Notebook: nanobody mutants against a DUF1413 domain-containing protein

The target was a DUF1413 domain-containing protein from Aeromonas, possibly only one domain of it.

Target sequence: MNMLNTAQIAQAQQLVDNMAKGTYTVKQIFGTSWANVPKKNLYGKCFKDAVMNGKINNIGFNTIKSNNHNVYDIK

Starting nanobody, the first baseline, numbered straight along the chain: QVQLQESGGGLVQAGSSLRLACAATGSTYPIDFMGWYRQAPGKQRGMVAIITSGGVANYADSVKGRFTISRDNAKNTVYLQMNSLKPEDTATYYCHAERLYVDDDDDDDYDYWGQGTQVTVSS

Here is the predicted structure of the unmutated complex.
């Protein structure tokens, strides 16, 4: 898996749409749903790619924090 | 293990240009993201520009229109063209590379950082 499929994009978009404005990791965006994600490191990179390619609305890549977690801005 | 070699920093006057380069060596897998981060004294490290292997770039708002990131996938090298430099661009600039996790790799080895190159912009 090198890209999120259509169903994964729809799931991610729904989760982003339910978040308040702020700065979050992908784990924080997913909440309890994160437990069901297989291959979490691979998913995290594919999610970053989807954000950067504009496949998920109302979210942008912010930075990598000192703990090497990717952080996103939700608008 | 991926090793990053940065070049191109220096001391310049405001309004000048610099071009940073960072070559990644030692990877048998594609580098999915390459980019530049910067840290000024007393501040947290922040993203300047990042580029995907497909060439899609993302920029911090403070550098849009002045900085351009590009990459040469054959050389695993990322470049940052910095135009119209301002004193607030003064920082240590760090190259960063990311690749996807693979089952036989250590999780700690998918994010790589350069040693940093100093950019100083005098007014």
């Amino acid at each position: 898996m090198n890209m999120l499929n259509t169903a994964q994009i729809a799931q991610a978009q729904q989760l982003v749409d339910n978040m308040a404005k702020g700065t979050y990791t992908v784990k924080q965006i997913f909440g309890t749903s994160w437990a069901n994600v297989p291959k979490k490191n691979l998913y995290g990179k594919c999610f970053k790619d989807a954000v950067m390619n504009g496949k998920i609305n109302n979210i942008g890549f912010n930075t990598i924090k000192s703990n090497n977690h990717n952080v996103y801005d939700i608008k | 293990q991926v090793q990053l070699q940065e070049s191109g920093g220096g001391l310049v006057q405001a309004g000048s240009s610099l071009r940073l380069a960072c070559a990644a060596t030692g990877s048998t897998y594609p580098i999915d993201f390459m980019g530049w981060y910067r840290q000024a004294p007393g501040k947290q490290r922040g993203m300047v520009a990042i580029i995907t292997s497909g060439g899609v770039a993302n920029y911090a708002d403070s550098v849009k229109g002045r900085f351009t990131i590009s990459r040469d996938n054959a050389k695993n090298t990322v470049y940052l063209q910095m135009n119209s430099l301002k004193p607030e661009d003064t920082a240590t600039y760090y190259c960063h590379a990311e690749r996807l996790y693979v089952d036989d790799d250590d999780d700690d080895d998918y994010d790589y950082w350069g040693q940093g190159t100093q950019v100083t912009v005098s007014s």

No laboratory measurement entered these notes; the structures and the binding outcomes alike are computed predictions.

1. The first mutant carried N58V, in CDR2. With this edit, the binder was predicted to bind far worse than the baseline. Asn58 had made only slight contact with the target's Met52 and Phe61, and the model could not place the mutant reliably. Valine cannot hydrogen-bond through its side chain as asparagine can, which may have mattered at this edge.

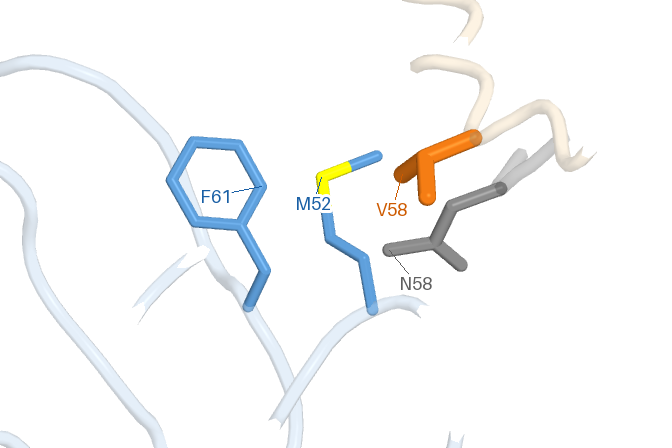
N58V beside the target's Met52 and Phe61, with the old side chain in gray, the new one in orange and target residues in blue. In every panel, a dashed line is a polar contact in that particular model; the text counts only contacts that most of the models share.

2. T28S + N58V paired a CDR1 edit with the same CDR2 edit. Predicted target affinity versus the baseline: lower. Thr28 had no lasting contact with the target, while Asn58 lightly touched Met52 and Phe61. No trustworthy pose came back. Since N58V had already fared badly alone, it probably contributed here, but the share of T28S could not be separated.

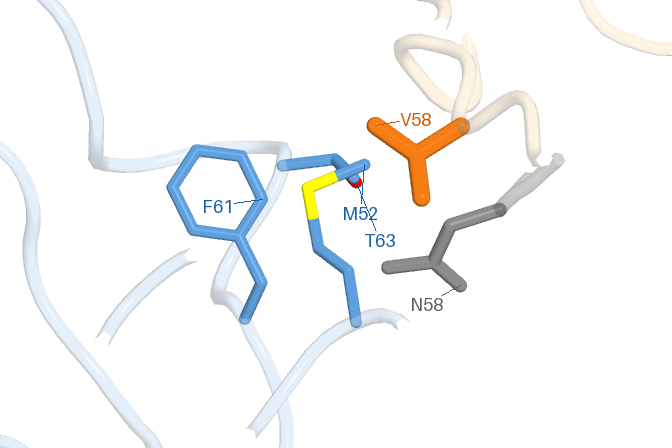
N58V in the double mutant, with the target's Met52, Phe61 and Thr63.

3. I31L swapped one greasy CDR1 side chain for another of the same size. Computed scoring against the target placed the mutant below the baseline. Ile31 had no steady contact with the target, and the model settled on no dependable pose for Leu31. The contacts therefore did not explain the drop.

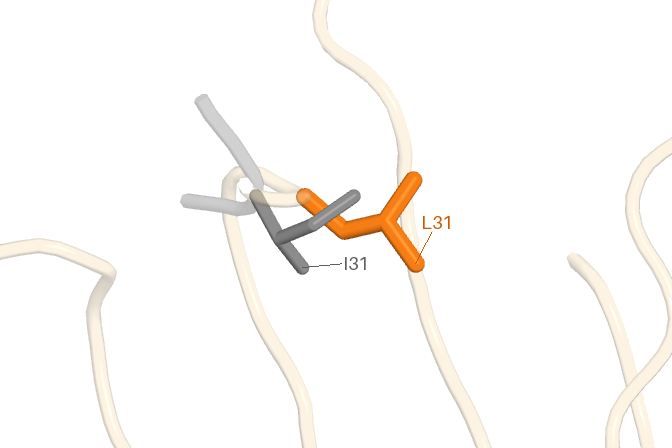
I31L in CDR1, with no target residue close enough to be drawn.

4. F33K changed a CDR1 residue at the heart of the contact. For this mutant, binding to the target probably deteriorated, and by a large margin. Phe33 had lain against the target's Lys48, Asp49 and Met52; the mutant had no reliable pose. Lysine gave up the aromatic ring and brought a positive charge near Lys48, a likely poor trade beside Met52.

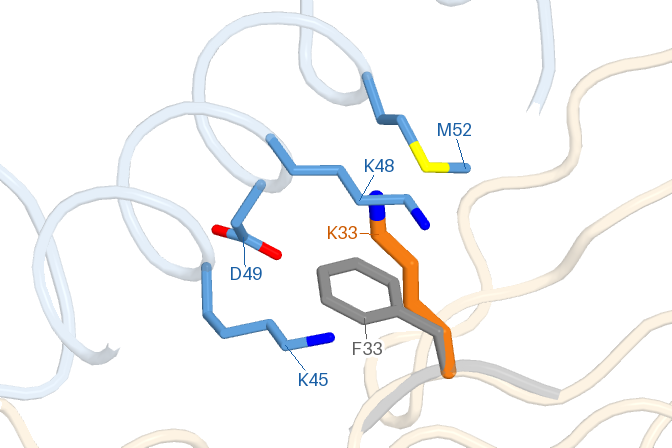
F33K laid onto the earlier design's pose, near the target's Lys45, Lys48, Asp49 and Met52.

5. F33L + Y110I removed an aromatic ring from CDR1 and another from CDR3. We expected binding to be far weaker than the baseline's. Phe33 had covered Lys48, Asp49 and Met52, and Tyr110 had grazed Lys45. The model was unsure where the mutant sat. Leucine is greasy but not aromatic, so a greasy side chain alone may not suffice at 33, though Y110I may share the blame.

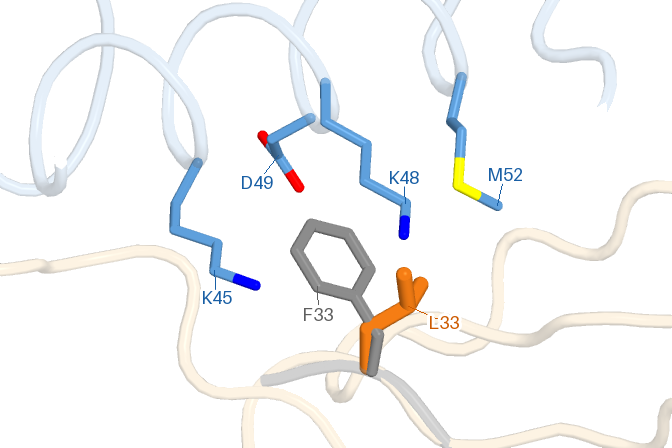
F33L laid onto the earlier design's pose, near the target's Lys45, Lys48, Asp49 and Met52.

6. V56W + D103S put a large ring in CDR2 and removed a negative charge from CDR3. With both edits, the binder was predicted to bind worse than the baseline. Val56 had lightly touched the target's Met52 and Asn53, and Asp103 had no stable partner. The mutant's placement was not dependable. Tryptophan may simply have been too bulky at 56, but the pair was never split.

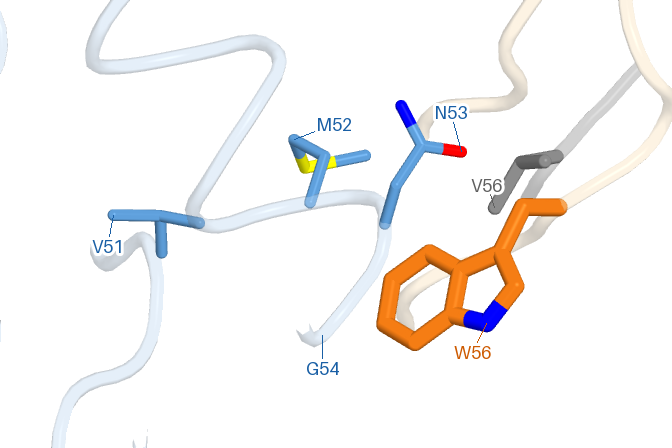
V56W in CDR2, near the target's Val51, Met52, Asn53 and Gly54.

7. N58K returned to the CDR2 position beside Met52 and Phe61. Modelled target affinity versus the baseline: lower. Asparagine's contact there was slight, and no secure pose was found for lysine. Lysine is polar too, but longer and charged, and that charge had little to gain from two greasy neighbors.

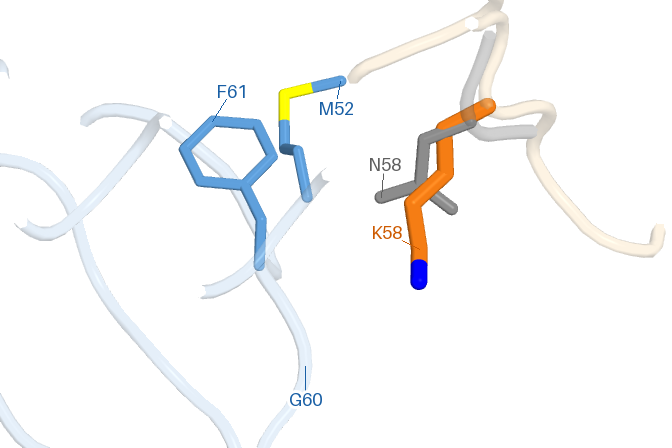
N58K in CDR2, near the target's Met52, Gly60 and Phe61.

8. F33Y + Y101W + Y110W altered three aromatic residues, one in CDR1 and two in CDR3. Computed scoring placed the mutant far below the baseline. Phe33 had packed against Lys48, Asp49 and Met52, Tyr110 had brushed Lys45, and Tyr101 had no steady contact. The pose was again unreliable. All three new residues were aromatic, so loss of aromaticity could not be the reason; added bulk in CDR3 or the new hydroxyl at 33 might be.

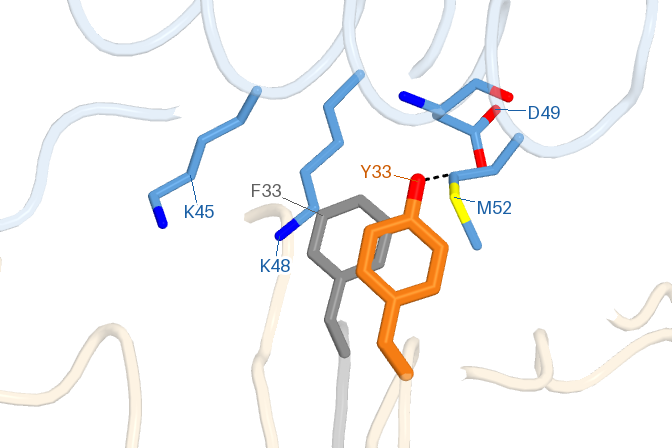
F33Y in CDR1, near the target's Lys45, Lys48, Asp49 and Met52.

9. F33E + D107S + Y110F changed CDR1 once and CDR3 twice. Binding probably deteriorated, again by a large margin. Phe33 had its contacts with Lys48, Asp49 and Met52; Asp107 only skimmed Asn41, and Tyr110 only skimmed Lys45. The model offered no firm placement. Glutamate lacked the ring and brought a negative charge near Asp49, a plausible cause, though the other two edits were not isolated.

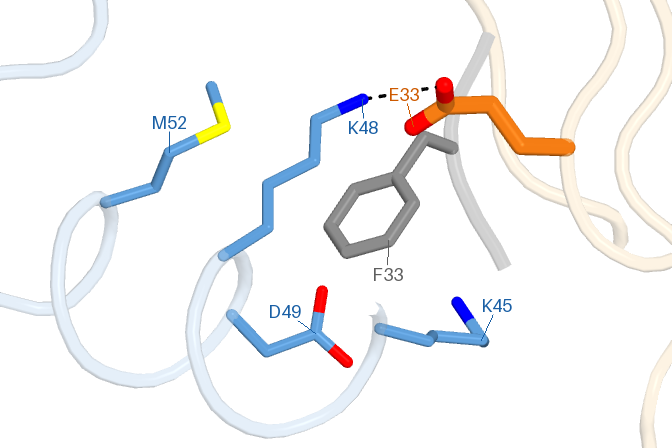
F33E in CDR1, near the target's Lys45, Lys48, Asp49 and Met52.

10. D107E lengthened an acidic CDR3 side chain while keeping its charge. We expected binding to be about on par with the baseline's, and the baseline was kept unchanged. Asp107 had made only a faint contact with the target's Asn41, and Glu107 made no steady one. So little rested on this position that the swap probably cost nothing.

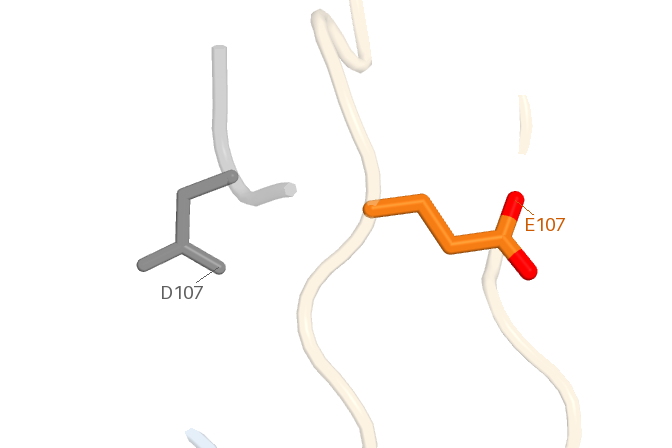
D107E in CDR3, with the old binder laid onto the new pose and no target residue close enough to be drawn.

11. F33H + L100Q changed CDR1 and CDR3 together. With both edits, the binder was predicted to bind far better than the baseline, and it became the new baseline. His33 stayed against Lys48 and Asp49 but lost Met52. Gln100 dropped Leu100's packing on Leu42 and Lys45. Elsewhere, Val56 packed on Asn53, Asn58's side chain hydrogen-bonded to Met52's backbone, and Arg99's backbone hydrogen-bonded to Lys45, while Asp111 lost its salt bridge with Lys45. The gains may reflect a shifted fit; neither edit could be credited alone.

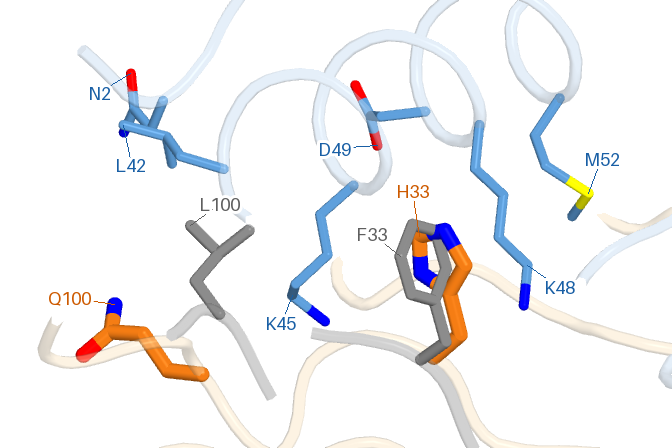
F33H and L100Q, near the target's Asn2, Leu42, Lys45, Lys48, Asp49 and Met52.

12. I50Q + N58F + D105Y made two changes in CDR2 and one in CDR3. Predicted target affinity versus the new baseline: far lower. Ile50 had packed on Met52 and Phe61, but Gln50 kept only Met52. Phe58 still packed on Met52 but lost Asn58's hydrogen bond to its backbone. Residue 105 had no steady contact before or after. Val56 also left Asn53, and Arg99's bond to Lys45 went. A polar side chain facing Phe61 was a likely weakness, with the edits untested singly.

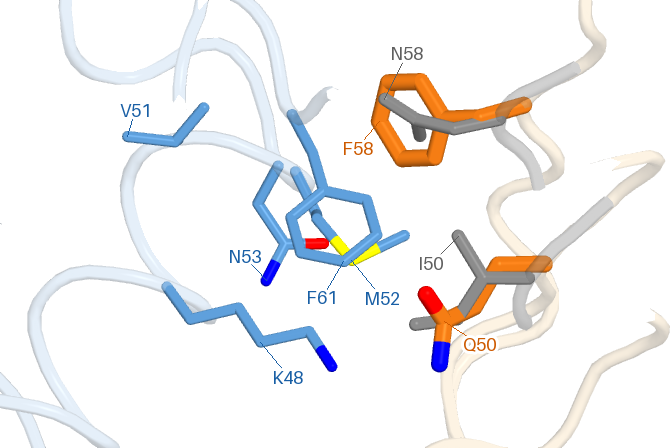
I50Q and N58F, near the target's Lys48, Val51, Met52, Asn53 and Phe61.

13. E98I + Y101D changed two CDR3 residues. Computed scoring placed the mutant far below the baseline. Glu98 had formed salt bridges with Lys45 and Lys48, and Tyr101 had packed on Asn41, Leu42 and Lys45. The mutant had no dependable pose. Isoleucine cannot pair with lysines, so the lost charge at 98 probably hurt, but Y101D came with it.

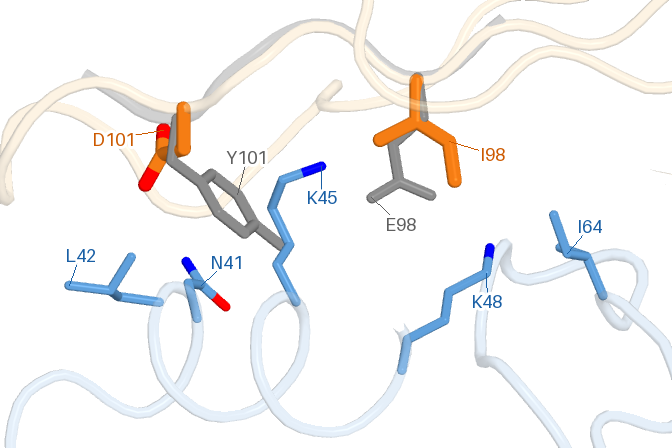
E98I and Y101D laid onto the earlier design's pose, near the target's Asn41, Leu42, Lys45, Lys48 and Ile64.

14. V56A + D106E + D111E trimmed a CDR2 side chain and lengthened two acids in CDR3. Binding probably deteriorated strongly. Val56 had packed on Asn53 and Asp111 on Asn68, while Asp106 had no steady contact. The model could not settle the mutant's position. Alanine offered less surface to Asn53 and glutamate needed more room near Asn68; either could have contributed.

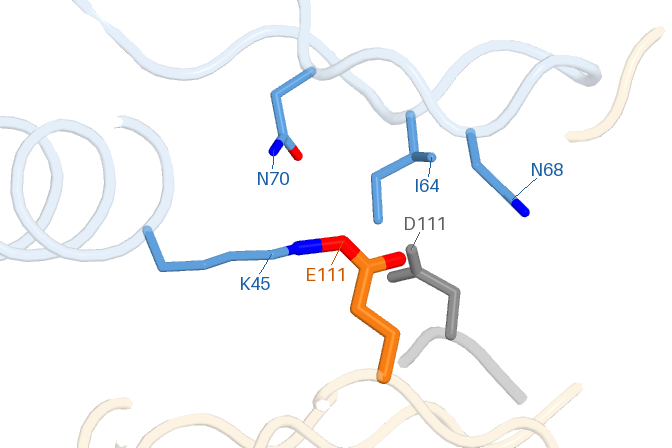
D111E in CDR3, near the target's Lys45, Ile64, Asn68 and Asn70.

15. I50Y + D105S + D106I edited CDR2 once and CDR3 twice. We expected binding to be far weaker than the baseline's. Ile50 had packed on Met52 and Phe61; Asp105 and Asp106 had no steady contacts. No confident placement emerged. Tyrosine is larger than isoleucine and may not have fitted the same space, though the CDR3 edits clouded the reading.

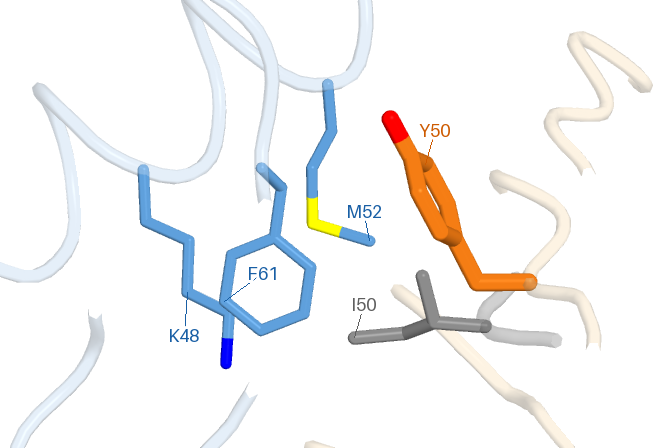
I50Y in CDR2, near the target's Lys48, Met52 and Phe61.

16. R99W + D104S replaced two charged CDR3 residues. With these edits, the binder was predicted to bind far worse than the baseline. Arg99 had hydrogen-bonded to Lys45 through its backbone, and Asp104 had no steady contact. The mutant's pose was uncertain. Because Arg99's bond did not use its side chain, the contacts gave no clear reason for the fall.

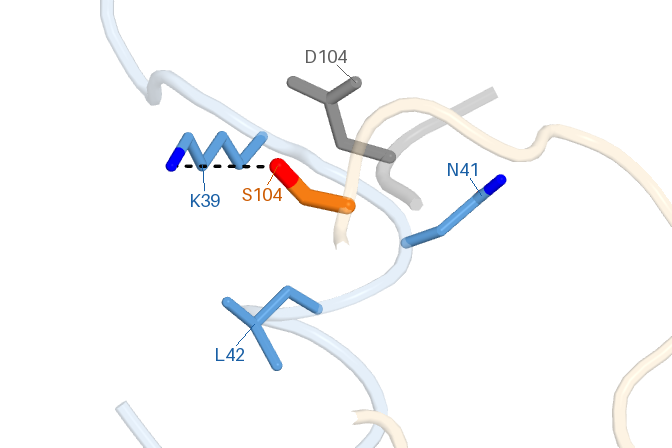
D104S in CDR3, near the target's Lys39, Asn41 and Leu42.

17. T52W + N58S changed two CDR2 residues that both met Met52. Modelled target affinity versus the baseline: far lower. Thr52 had packed on Met52, and Asn58 had packed there and hydrogen-bonded to its backbone. No reliable pose followed. Tryptophan was probably too large for threonine's place, and serine is shorter than asparagine, but the two effects could not be told apart.

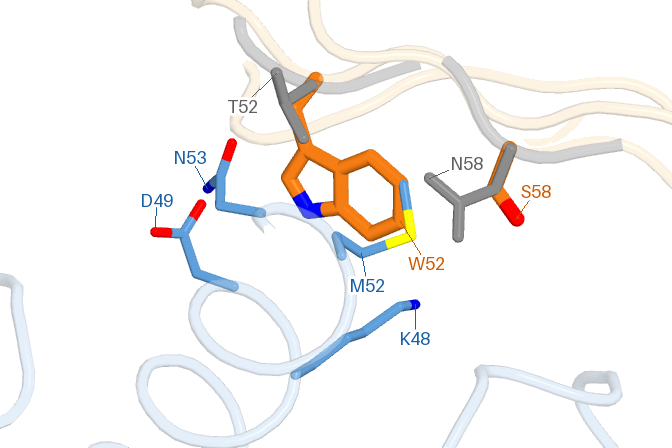
T52W and N58S laid onto the earlier design's pose, near the target's Lys48, Asp49, Met52 and Asn53.

18. I31L + H33F + D111N made two changes in CDR1 and one in CDR3. Computed scoring placed the mutant above the baseline, so it took over that role. Phe33 held His33's contacts with Lys48 and Asp49, Asn111 still packed on Asn68, and Leu31 touched nothing steadily. Yet Val56 lost Asn53, Asn58 lost its hydrogen bond to Met52, Glu98 no longer packed on Lys45, and Asp32 came near the like-charged Asp49. The listed contacts did not explain the gain, and no single edit could claim it.

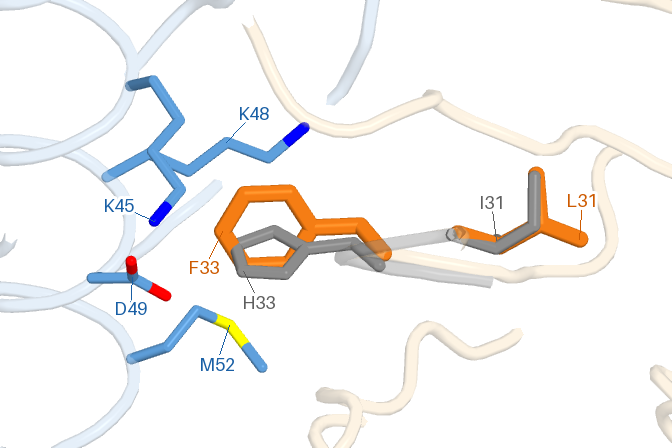
I31L and H33F in CDR1, near the target's Lys45, Lys48, Asp49 and Met52.

19. Y101N put a small polar side chain in CDR3. Binding to the target probably improved, and the mutant became the baseline. Tyr101 had packed on Asn41, Leu42 and Lys45; Asn101 had no steady contact. In exchange, Val102 packed on Leu42, Glu98 regained a salt bridge with Lys45, Arg99's backbone bonded to Lys45 again, and Asp32 was no longer crowding Asp49. Asp103 lost a salt bridge with Lys39. A smaller residue may have let its neighbors settle closer.

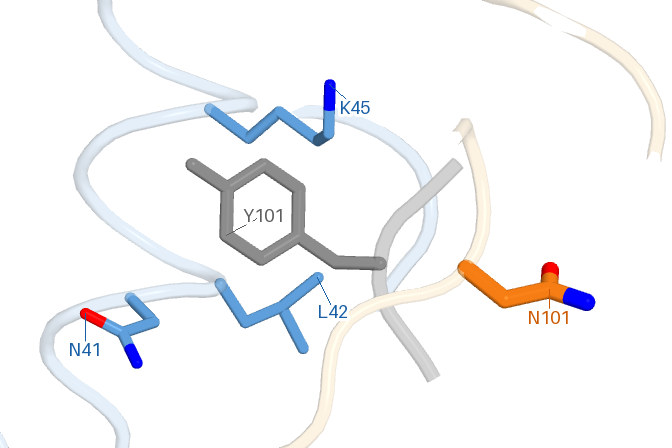
Y101N in CDR3, near the target's Asn41, Leu42 and Lys45.

The Y101N mutant was the best design overall, predicted to bind far better than the start. It differed from the start by I31L, L100Q, Y101N and D111N, with Phe33 restored.

Final sequence: QVQLQESGGGLVQAGSSLRLACAATGSTYPLDFMGWYRQAPGKQRGMVAIITSGGVANYADSVKGRFTISRDNAKNTVYLQMNSLKPEDTATYYCHAERQNVDDDDDDDYNYWGQGTQVTVSS

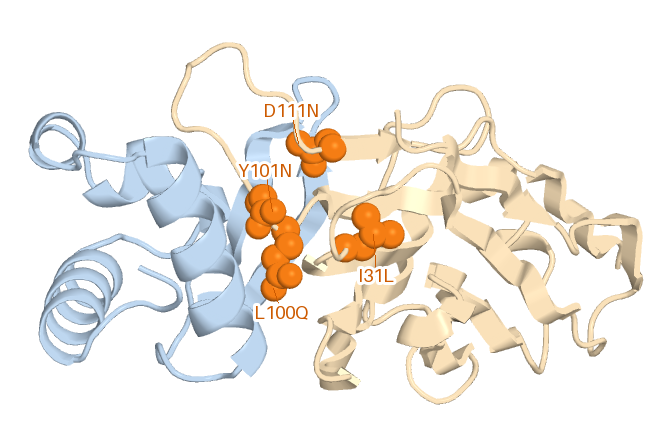
The whole final complex, with the target in pale blue, the binder in pale orange and the side chains that differ from the start as orange spheres.

What this target wants, as far as the predictions go, is a greasy patch ringed by well-placed charge. At 33, they favor an aromatic side chain against Lys48 and Asp49: Phe and His appeared in the successful designs, while Lys alone, and Leu, Glu and Tyr in combinations, fell far behind. At 50, Ile suits Met52 and Phe61; mutants with Gln or Tyr did poorly, though never tested alone. Small Thr52 and Asn58 suit the ground around Met52, and every replacement tried at 58 scored lower.

In CDR3, the predictions favor keeping acidic Glu98 for Lys45 and Lys48. Asp104, whose side chain hydrogen-bonds to the backbone of Asn41 and Leu42 in the final model, also looks worth keeping. Asn is favored at 101, where it won alone and leaves Val102 to cover Leu42. Gln100 and Asn111 arrived in winning combinations, so their own worth is unproven. Leu31 lost alone and won in company, so it seems to depend on its surroundings.

The predictions advise against losing the ring at 33, putting bulk at 52, or spending acidic residues near Asp49 rather than the lysines.